The starting design is a 78-residue minibinder set against the 50S ribosomal protein L31e from Thermoprotei, possibly a single domain of it.

Target: MAGELQVFRTTLTPTVRGAISKVRRWFYASFYSKVKGEAREVSKENWAKLARMLIEKSNEQGLSDKAGRVTLYYYVKDGVFVPVKAEIEAFEIKPAGKVEITFSP

Starting design: NYFDESSEEFKEALLGVVAMVVFDRSERGIISKAEAEAIADELLELVRSGATLEQVIEALKRHFSDFDEEDFLEELAQ

Predicted complex (target, then binder):
């Protein structure tokens, strides 16, 4: 049995591609920098598989350039990063209006 | 230059971005996996020992002649 399920969620980003990059940065800060040896190697392999899946799936669905957010569910077992699932939320952005404000002292 | 270098948040970001710079070059085949691990371990230890941002940037420039300081700072600021 591994530890409790944990969640990492990015902020909303201009592109899903950018959100995936933020998960990558988080992975290196959270697992690579804190762990050495076999657990680090297995964690890097797990990350590489996850990143490939995120990129491939977002491309297949045409979401890579849309605004979005990634939520990652994972656990840690003996220092090993073990992803369980990820959610990619993507959004169409449309203008809601424009207001011009001219400053007057 | 406008970073709170004393914060744990900054330190975590710095560790992550440094590792990304090093391993990106390994993934592209510019350096070997073994070289990348040695460089990353050196630079991460430098960060952990309290090196300033300038010292970390200088170390990155020594290891990688193609290092893009502006890109690095932009990534760090996110």
């Amino acid at each position: 049995m591994a530890g409790e399920l944990q969640v990492f969620r990015t902020t909303l980003t201009p592109t899903v591609r950018g959100a995936i990059s933020k998960v990558r940065r988080w992975f290196y800060a959270s697992f690579y920098s804190k762990v050495k040896g076999e657990a680090r190697e297995v964690s890097k392999e797990n990350w590489a598989k996850l990143a490939r899946m995120l990129i491939e799936k977002s491309n297949e669905q045409g979401l890579s350039d849309k605004a979005g957010r990634v939520t990652l569910y994972y656990y840690v077992k003996d220092g090993v990063f073990v992803p369980v699932k990820a959610e990619i939320e993507a959004f169409e952005i449309k203008p809601a209006g424009k207001v011009e404000i001219t400053f007057s002292p | 230059n406008y970073f709170d270098e004393s914060s744990e948040e900054f330190k975590e970001a710095l560790l992550g971005v440094v590792a990304m710079v090093v391993f990106d070059r390994s993934e592209r085949g510019i350096i070997s996996k073994a070289e990348a691990e040695a460089i990353a371990d050196e630079l991460l230890e430098l960060v952990r020992s309290g090196a300033t941002l300038e010292q970390v940037i200088e170390a990155l420039k020594r290891h990688f002649s193609d290092f893009d300081e502006e890109d690095f700072l932009e990534e760090l600021a996110q």

The binder's first helix lies across the target's Arg24, Arg25, Tyr28 and Tyr32. Its second helix reaches the target's Ser33, Arg40, Glu41 and Lys44, and backbone near its C-terminus hydrogen-bonds to the target's Arg25. All structures and outcomes here are computed predictions, not measurements.

## Candidate 1: positions 27 and 33

The binder's Glu27 and Lys33 form salt bridges with the target's Arg24 and Glu41, respectively. Does E27R+K33F weaken or strengthen predicted binding?

Result: It weakens it, and no reliable pose emerges. Both charge pairs are removed and one arginine would face another, so either change could be responsible.

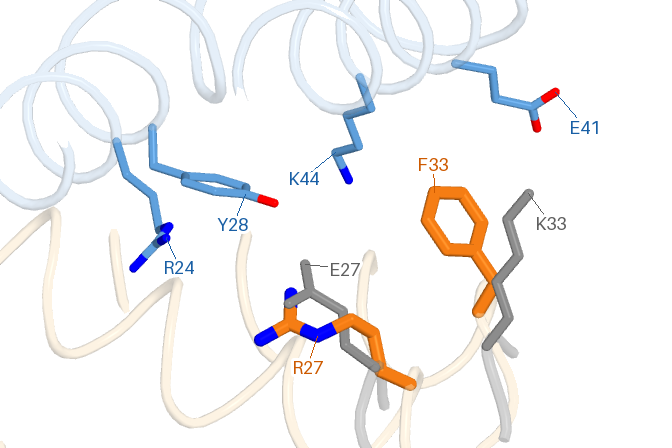
E27R+K33F near target Arg24 and Glu41, with old side chains gray, new ones orange and target residues blue. Each close-up shows one of several predicted models, with close polar atoms joined by dashes; some don't hold up in repeat predictions, and the text doesn't count them.

## Candidate 2: positions 19 and 75

The binder's Ala19 rests against target Tyr28, and its Glu75 backbone bonds to target Arg25. Does A19G+E75K damage the modelled interface?

Result: Yes, predicted binding suffers, and the placement becomes uncertain. Glycine may loosen the helix, while lysine brings positive charge toward an already positive patch.

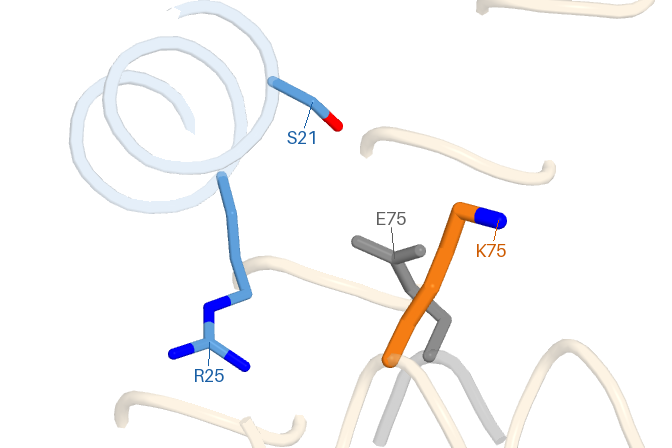
E75K beside target Ser21 and Arg25.

## Candidate 3: positions 16 and 23

The binder's Gly16 grazes target Arg25, Tyr28 and Ala29, while its Phe23 lies against target Tyr28 and Tyr32. Does G16Q+F23Y raise predicted binding?

Result: It doesn't; it lowers it, leaving no dependable pose. Glutamine may crowd the space that glycine leaves, though the added hydroxyl could also contribute.

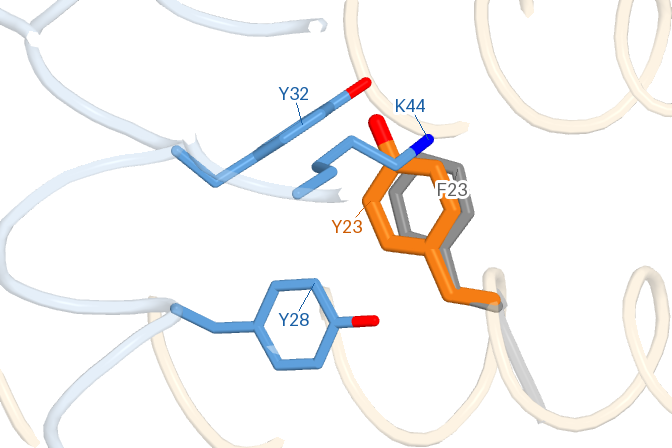
F23Y laid onto the earlier pose, with target Tyr28, Tyr32 and Lys44.

## Candidate 4: positions 20 and 78

The binder's Met20 touches target Arg24, Arg25 and Tyr28, and its Gln78 backbone bonds to target Arg25. Is M20A+Q78N a help, a hindrance or neither?

Result: A predicted help, making this the best design so far. Ala20 keeps only the Tyr28 contact, the Asn78 backbone bonds to target Lys22, and the binder's Glu75 loses its bond to Arg25. These contacts do not readily explain the gain.

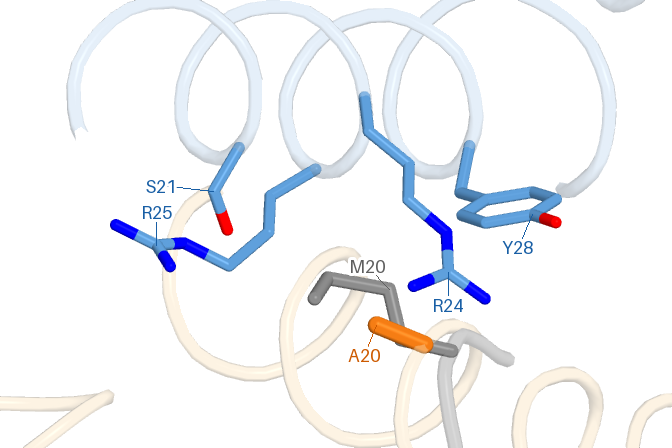
M20A among target Arg24, Arg25 and Tyr28.

## Candidate 5: positions 12 and 20

The binder's Glu12 pairs with target Lys34, and its Ala20 touches target Tyr28. After E12D+A20P, is the binder expected to attach better?

Result: No, less well. Asp12 keeps the salt bridge and Pro20 touches target Arg24 and Tyr28. Despite gains elsewhere, the binder's Leu15 and Val17 lose contact with target Ala29 and Arg25. Proline, lacking a backbone NH, may distort the helix.

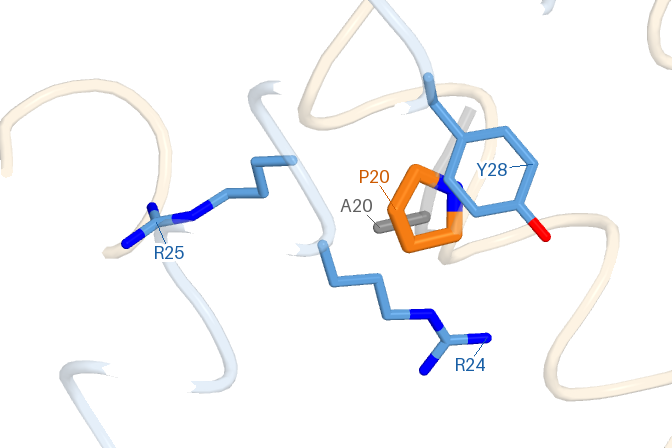
A20P beside target Arg24, Arg25 and Tyr28.

## Candidate 6: positions 20 and 23

The binder's Ala20 and Phe23 both meet target Tyr28, and Phe23 also meets target Tyr32. What is A20W+F23W likely to do to binding?

Result: It is predicted to diminish it, with no trustworthy pose. Two tryptophans a helical turn apart may be too bulky together.

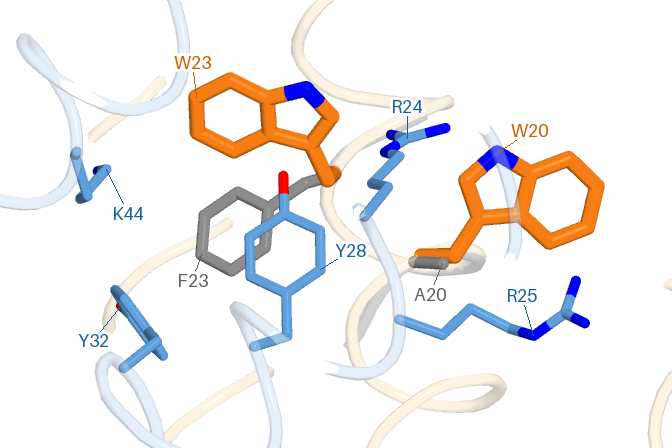
A20W+F23W laid onto the earlier pose, near target Arg24, Tyr28 and Tyr32.

## Candidate 7: positions 16, 17 and 23

The binder's Gly16 lightly brushes the target helix, its Val17 touches target Arg25, and its Phe23 meets both target tyrosines. Does G16D+V17H+F23M weaken or strengthen predicted binding?

Result: It weakens it greatly, and the pose is unresolved. Both replacements of Gly16 accompany a loss, hinting at tight space, but neither is tested alone.

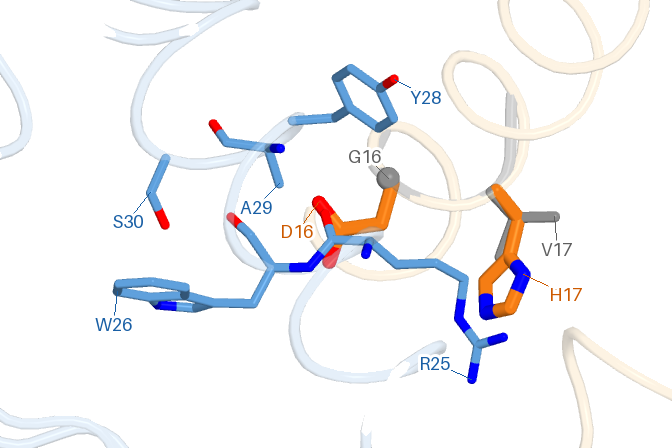
G16D+V17H laid onto the earlier pose, near target Arg25, Tyr28 and Ala29.

## Candidate 8: positions 13 and 48

The binder's Ala13 has no consistent target contact, and its Arg48 bonds to the backbone of target Ser33. Does A13S+R48K damage the interface?

Result: No, predicted binding benefits greatly, and this becomes the best design so far. Lys48 keeps the bond and also nestles against Ser33, while Ser13 makes no lasting contact. The binder's Asp41 gains a hydrogen bond to target Tyr32, and its Glu75 regains the bond to target Arg25. Lysine's smaller tip may fit this loop better, though its effect cannot be separated from serine's.

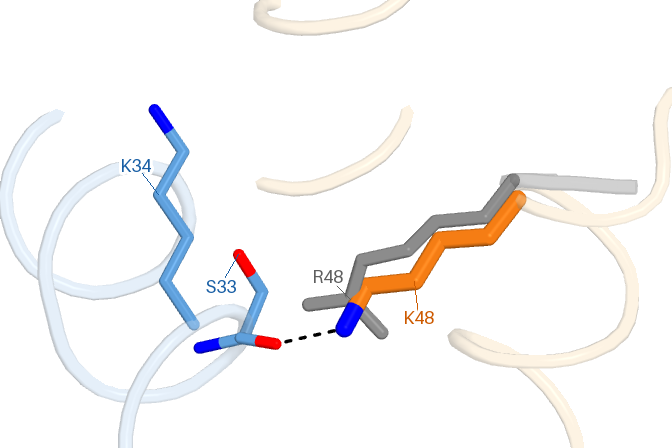
R48K beside target Ser33 and Lys34.

## Candidate 9: position 27

The binder's Glu27 forms a salt bridge with target Arg24. Does E27L raise predicted binding?

Result: It doesn't; it lowers it sharply, leaving no reliable pose. Leucine cannot pair with arginine. Together with candidate 1, this suggests that negative charge matters here.

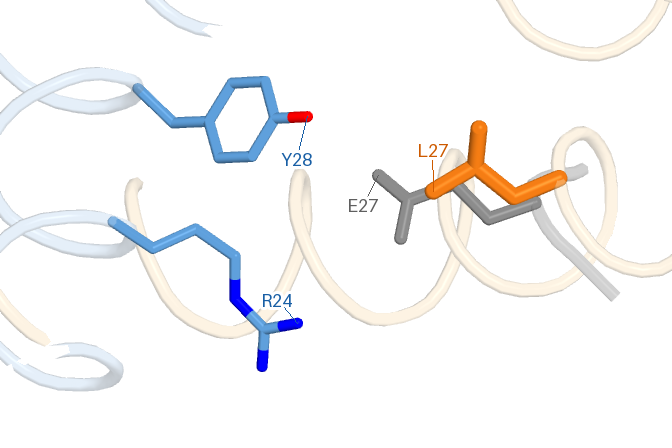
E27L near target Arg24 and Tyr28.

## Candidate 10: positions 20, 23 and 78

The binder's Ala20 touches target Tyr28, its Phe23 touches both target tyrosines, and its Asn78 backbone bonds to target Lys22. What is the verdict on A20W+F23D+N78Y: help, hindrance or neither?

Result: A help in the model, and the new best design so far. Trp20 lies against target Arg24 and Tyr28. Asp23 still touches both tyrosines, adding a hydrogen bond to Tyr28 and a salt bridge to target Lys44. Tyr78 meets target Gly18 and Ser21, its backbone bonding to Arg25.

The binder's Glu27 switches from Arg24 to Lys44, which its Glu37 releases. Aspartate plausibly suits a site offering a hydroxyl and a positive charge, but three changes arrive together.

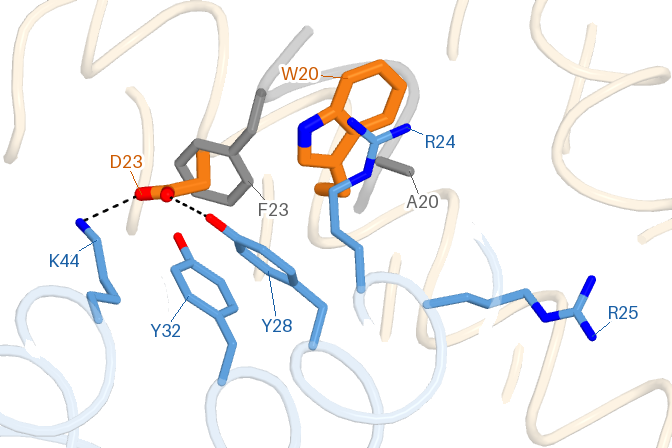
A20W+F23D among target Arg24, Tyr28, Tyr32 and Lys44.

## Candidate 11: positions 20, 28 and 52

The binder's Trp20 touches target Arg24 and Tyr28, while its Arg28 and Thr52 have no regular target contact. After W20M+R28L+T52S, is attachment expected to be better?

Result: No, about as before, so the changes are not kept. Met20 covers the same residues plus target Arg25, and Leu28 and Ser52 remain uninvolved. Tryptophan seems replaceable here.

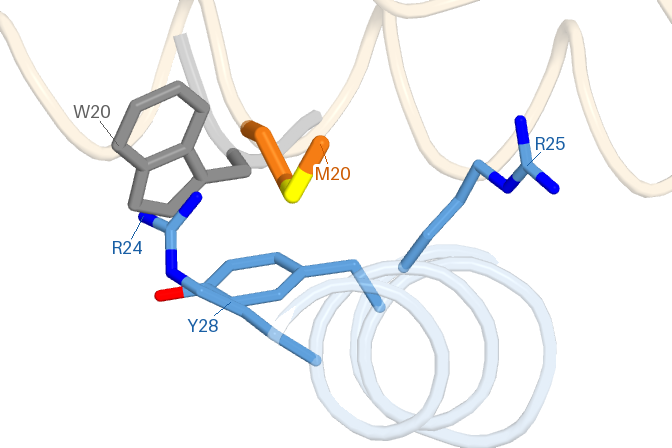
W20M beside target Arg24, Arg25 and Tyr28.

## Candidate 12: position 23

The binder's Asp23 touches both target tyrosines, hydrogen-bonds to Tyr28 and pairs with target Lys44. What is D23F likely to do to binding?

Result: Predicted binding falls steeply, and the placement becomes unclear. Phenylalanine can make neither polar interaction and might also crowd the binder's Trp20. This single reversal supports aspartate's importance in this design.

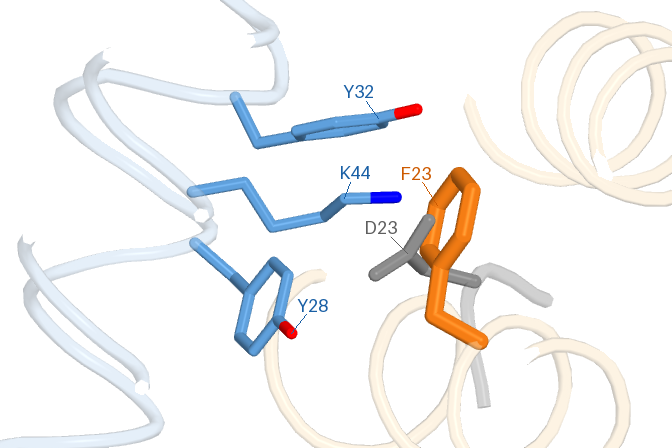
D23F near target Tyr28, Tyr32 and Lys44.

## Candidate 13: position 78

The binder's Tyr78 rests on target Gly18 and Ser21, with its backbone bonded to target Arg25. Does Y78N weaken or strengthen predicted binding?

Result: It strengthens it, giving the best design so far. Asn78 keeps the Arg25 bond, touches target Lys22 and hydrogen-bonds to the backbone of Gly18. A small amide seems to suit this exposed backbone better than a ring does.

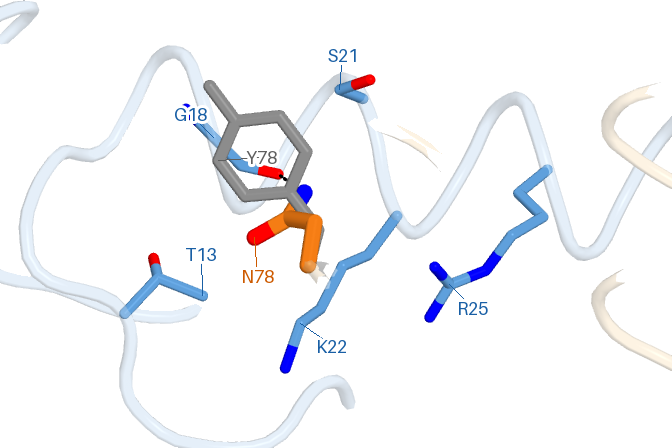
Y78N among target Gly18, Ser21, Lys22 and Arg25.

## Candidate 14: position 15

The backbone of the binder's Leu15 bonds to target Ser33. Does L15F damage the modelled interface?

Result: Yes, predicted binding suffers. Phe15 only skims target Ala29 and Ser33. The binder's Leu44 loses contact with target Tyr32, and its Lys48 loses the bond to Ser33. The larger ring may wedge these surfaces apart.

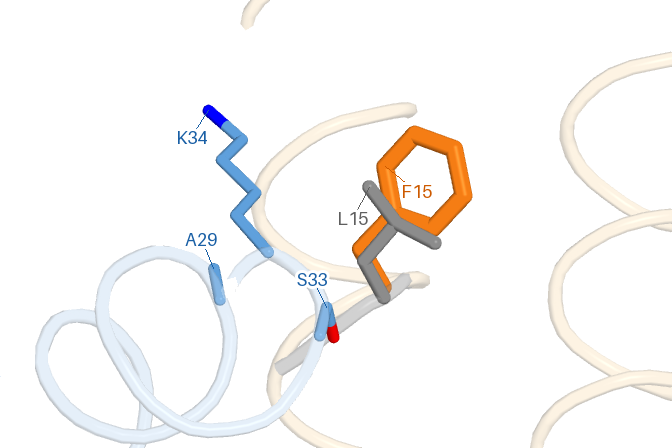
L15F beside target Ala29, Ser33 and Lys34.

## Candidate 15: position 45

The binder's Glu45 makes no sustained contact with the target. Does E45D raise predicted binding?

Result: It doesn't; predicted binding is flat, and the change is not kept. Asp45 also stays clear of the target and preserves the charge, which probably explains the indifference.

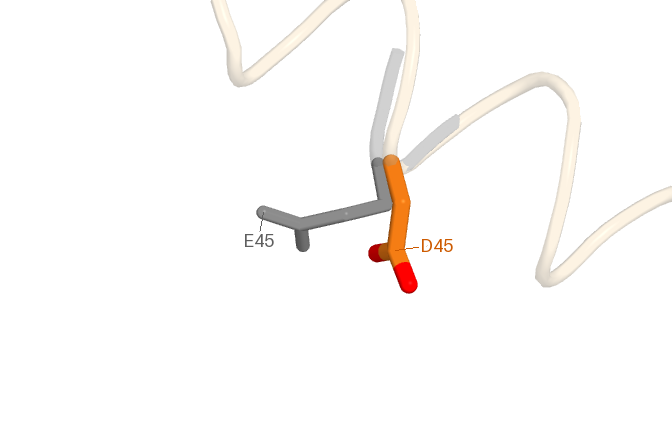
E45D, with no target residue close enough to draw.

## Candidate 16: positions 20 and 23

The binder's Trp20 touches target Arg24 and Tyr28, and its Asp23 engages target Tyr28, Tyr32 and Lys44. Is W20M+D23F a help, a hindrance or neither?

Result: A large predicted hindrance. Met20 touches target Arg24, Arg25 and Tyr28, and Phe23 meets both tyrosines, but Asp23's hydrogen bond and salt bridge are gone. The binder's Lys33 also comes close to the like-charged target Lys44. Since W20M is tolerated in candidate 11, losing aspartate is the likelier cause, and crowding by tryptophan cannot explain this loss.

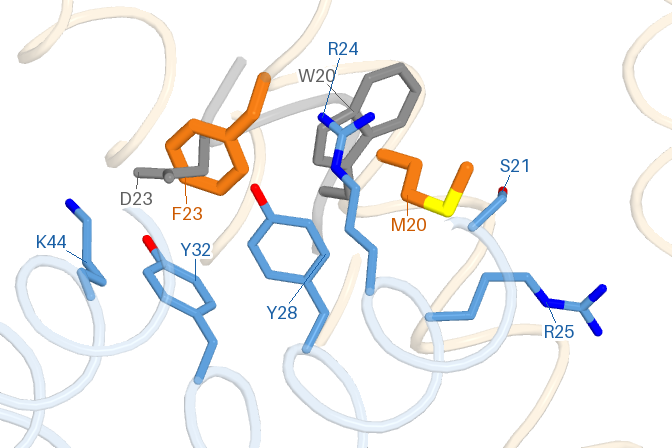
W20M+D23F among target Arg24, Arg25, Tyr28, Tyr32 and Lys44.

## What the target wants

The overall best is candidate 13, which differs from the start by A13S+M20W+F23D+R48K+Q78N. It has a confidently modelled interface and is predicted to bind far better than the starting design.

Final design: NYFDESSEEFKESLLGVVAWVVDDRSERGIISKAEAEAIADELLELVKSGATLEQVIEALKRHFSDFDEEDFLEELAN

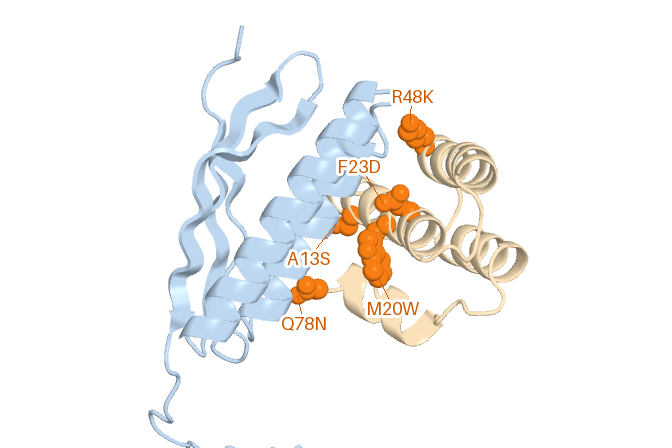
The final complex, with the target pale blue, the binder pale orange and side chains that differ from the start as orange spheres.

The predictions favor acidic binder residues facing this largely positive surface. The clearest cases are Asp23, which engages target Tyr28, Tyr32 and Lys44, and Glu27, which also pairs with Lys44. The binder's Glu12, Asp41 and Glu75 pair with target Lys34, Lys36 and Arg24, respectively, while its Lys33 meets the target's acidic Glu41.

Around target Tyr28, the models favor keeping the binder's Gly16 and Ala19, although neither is tested alone, and they accept tryptophan or methionine at binder position 20. At target Ser33, they favor the binder's Leu15 and Leu44, with Lys48 (introduced alongside Ser13) bonding to the target backbone. At the binder's C-terminus, they prefer asparagine to tyrosine, with nearby backbone holding target Arg25.

The predictions argue against replacing the acids at binder positions 23 and 27 with hydrophobic residues, enlarging Leu15 to phenylalanine and, less certainly, placing proline in the first helix or positive charge opposite the target's arginines.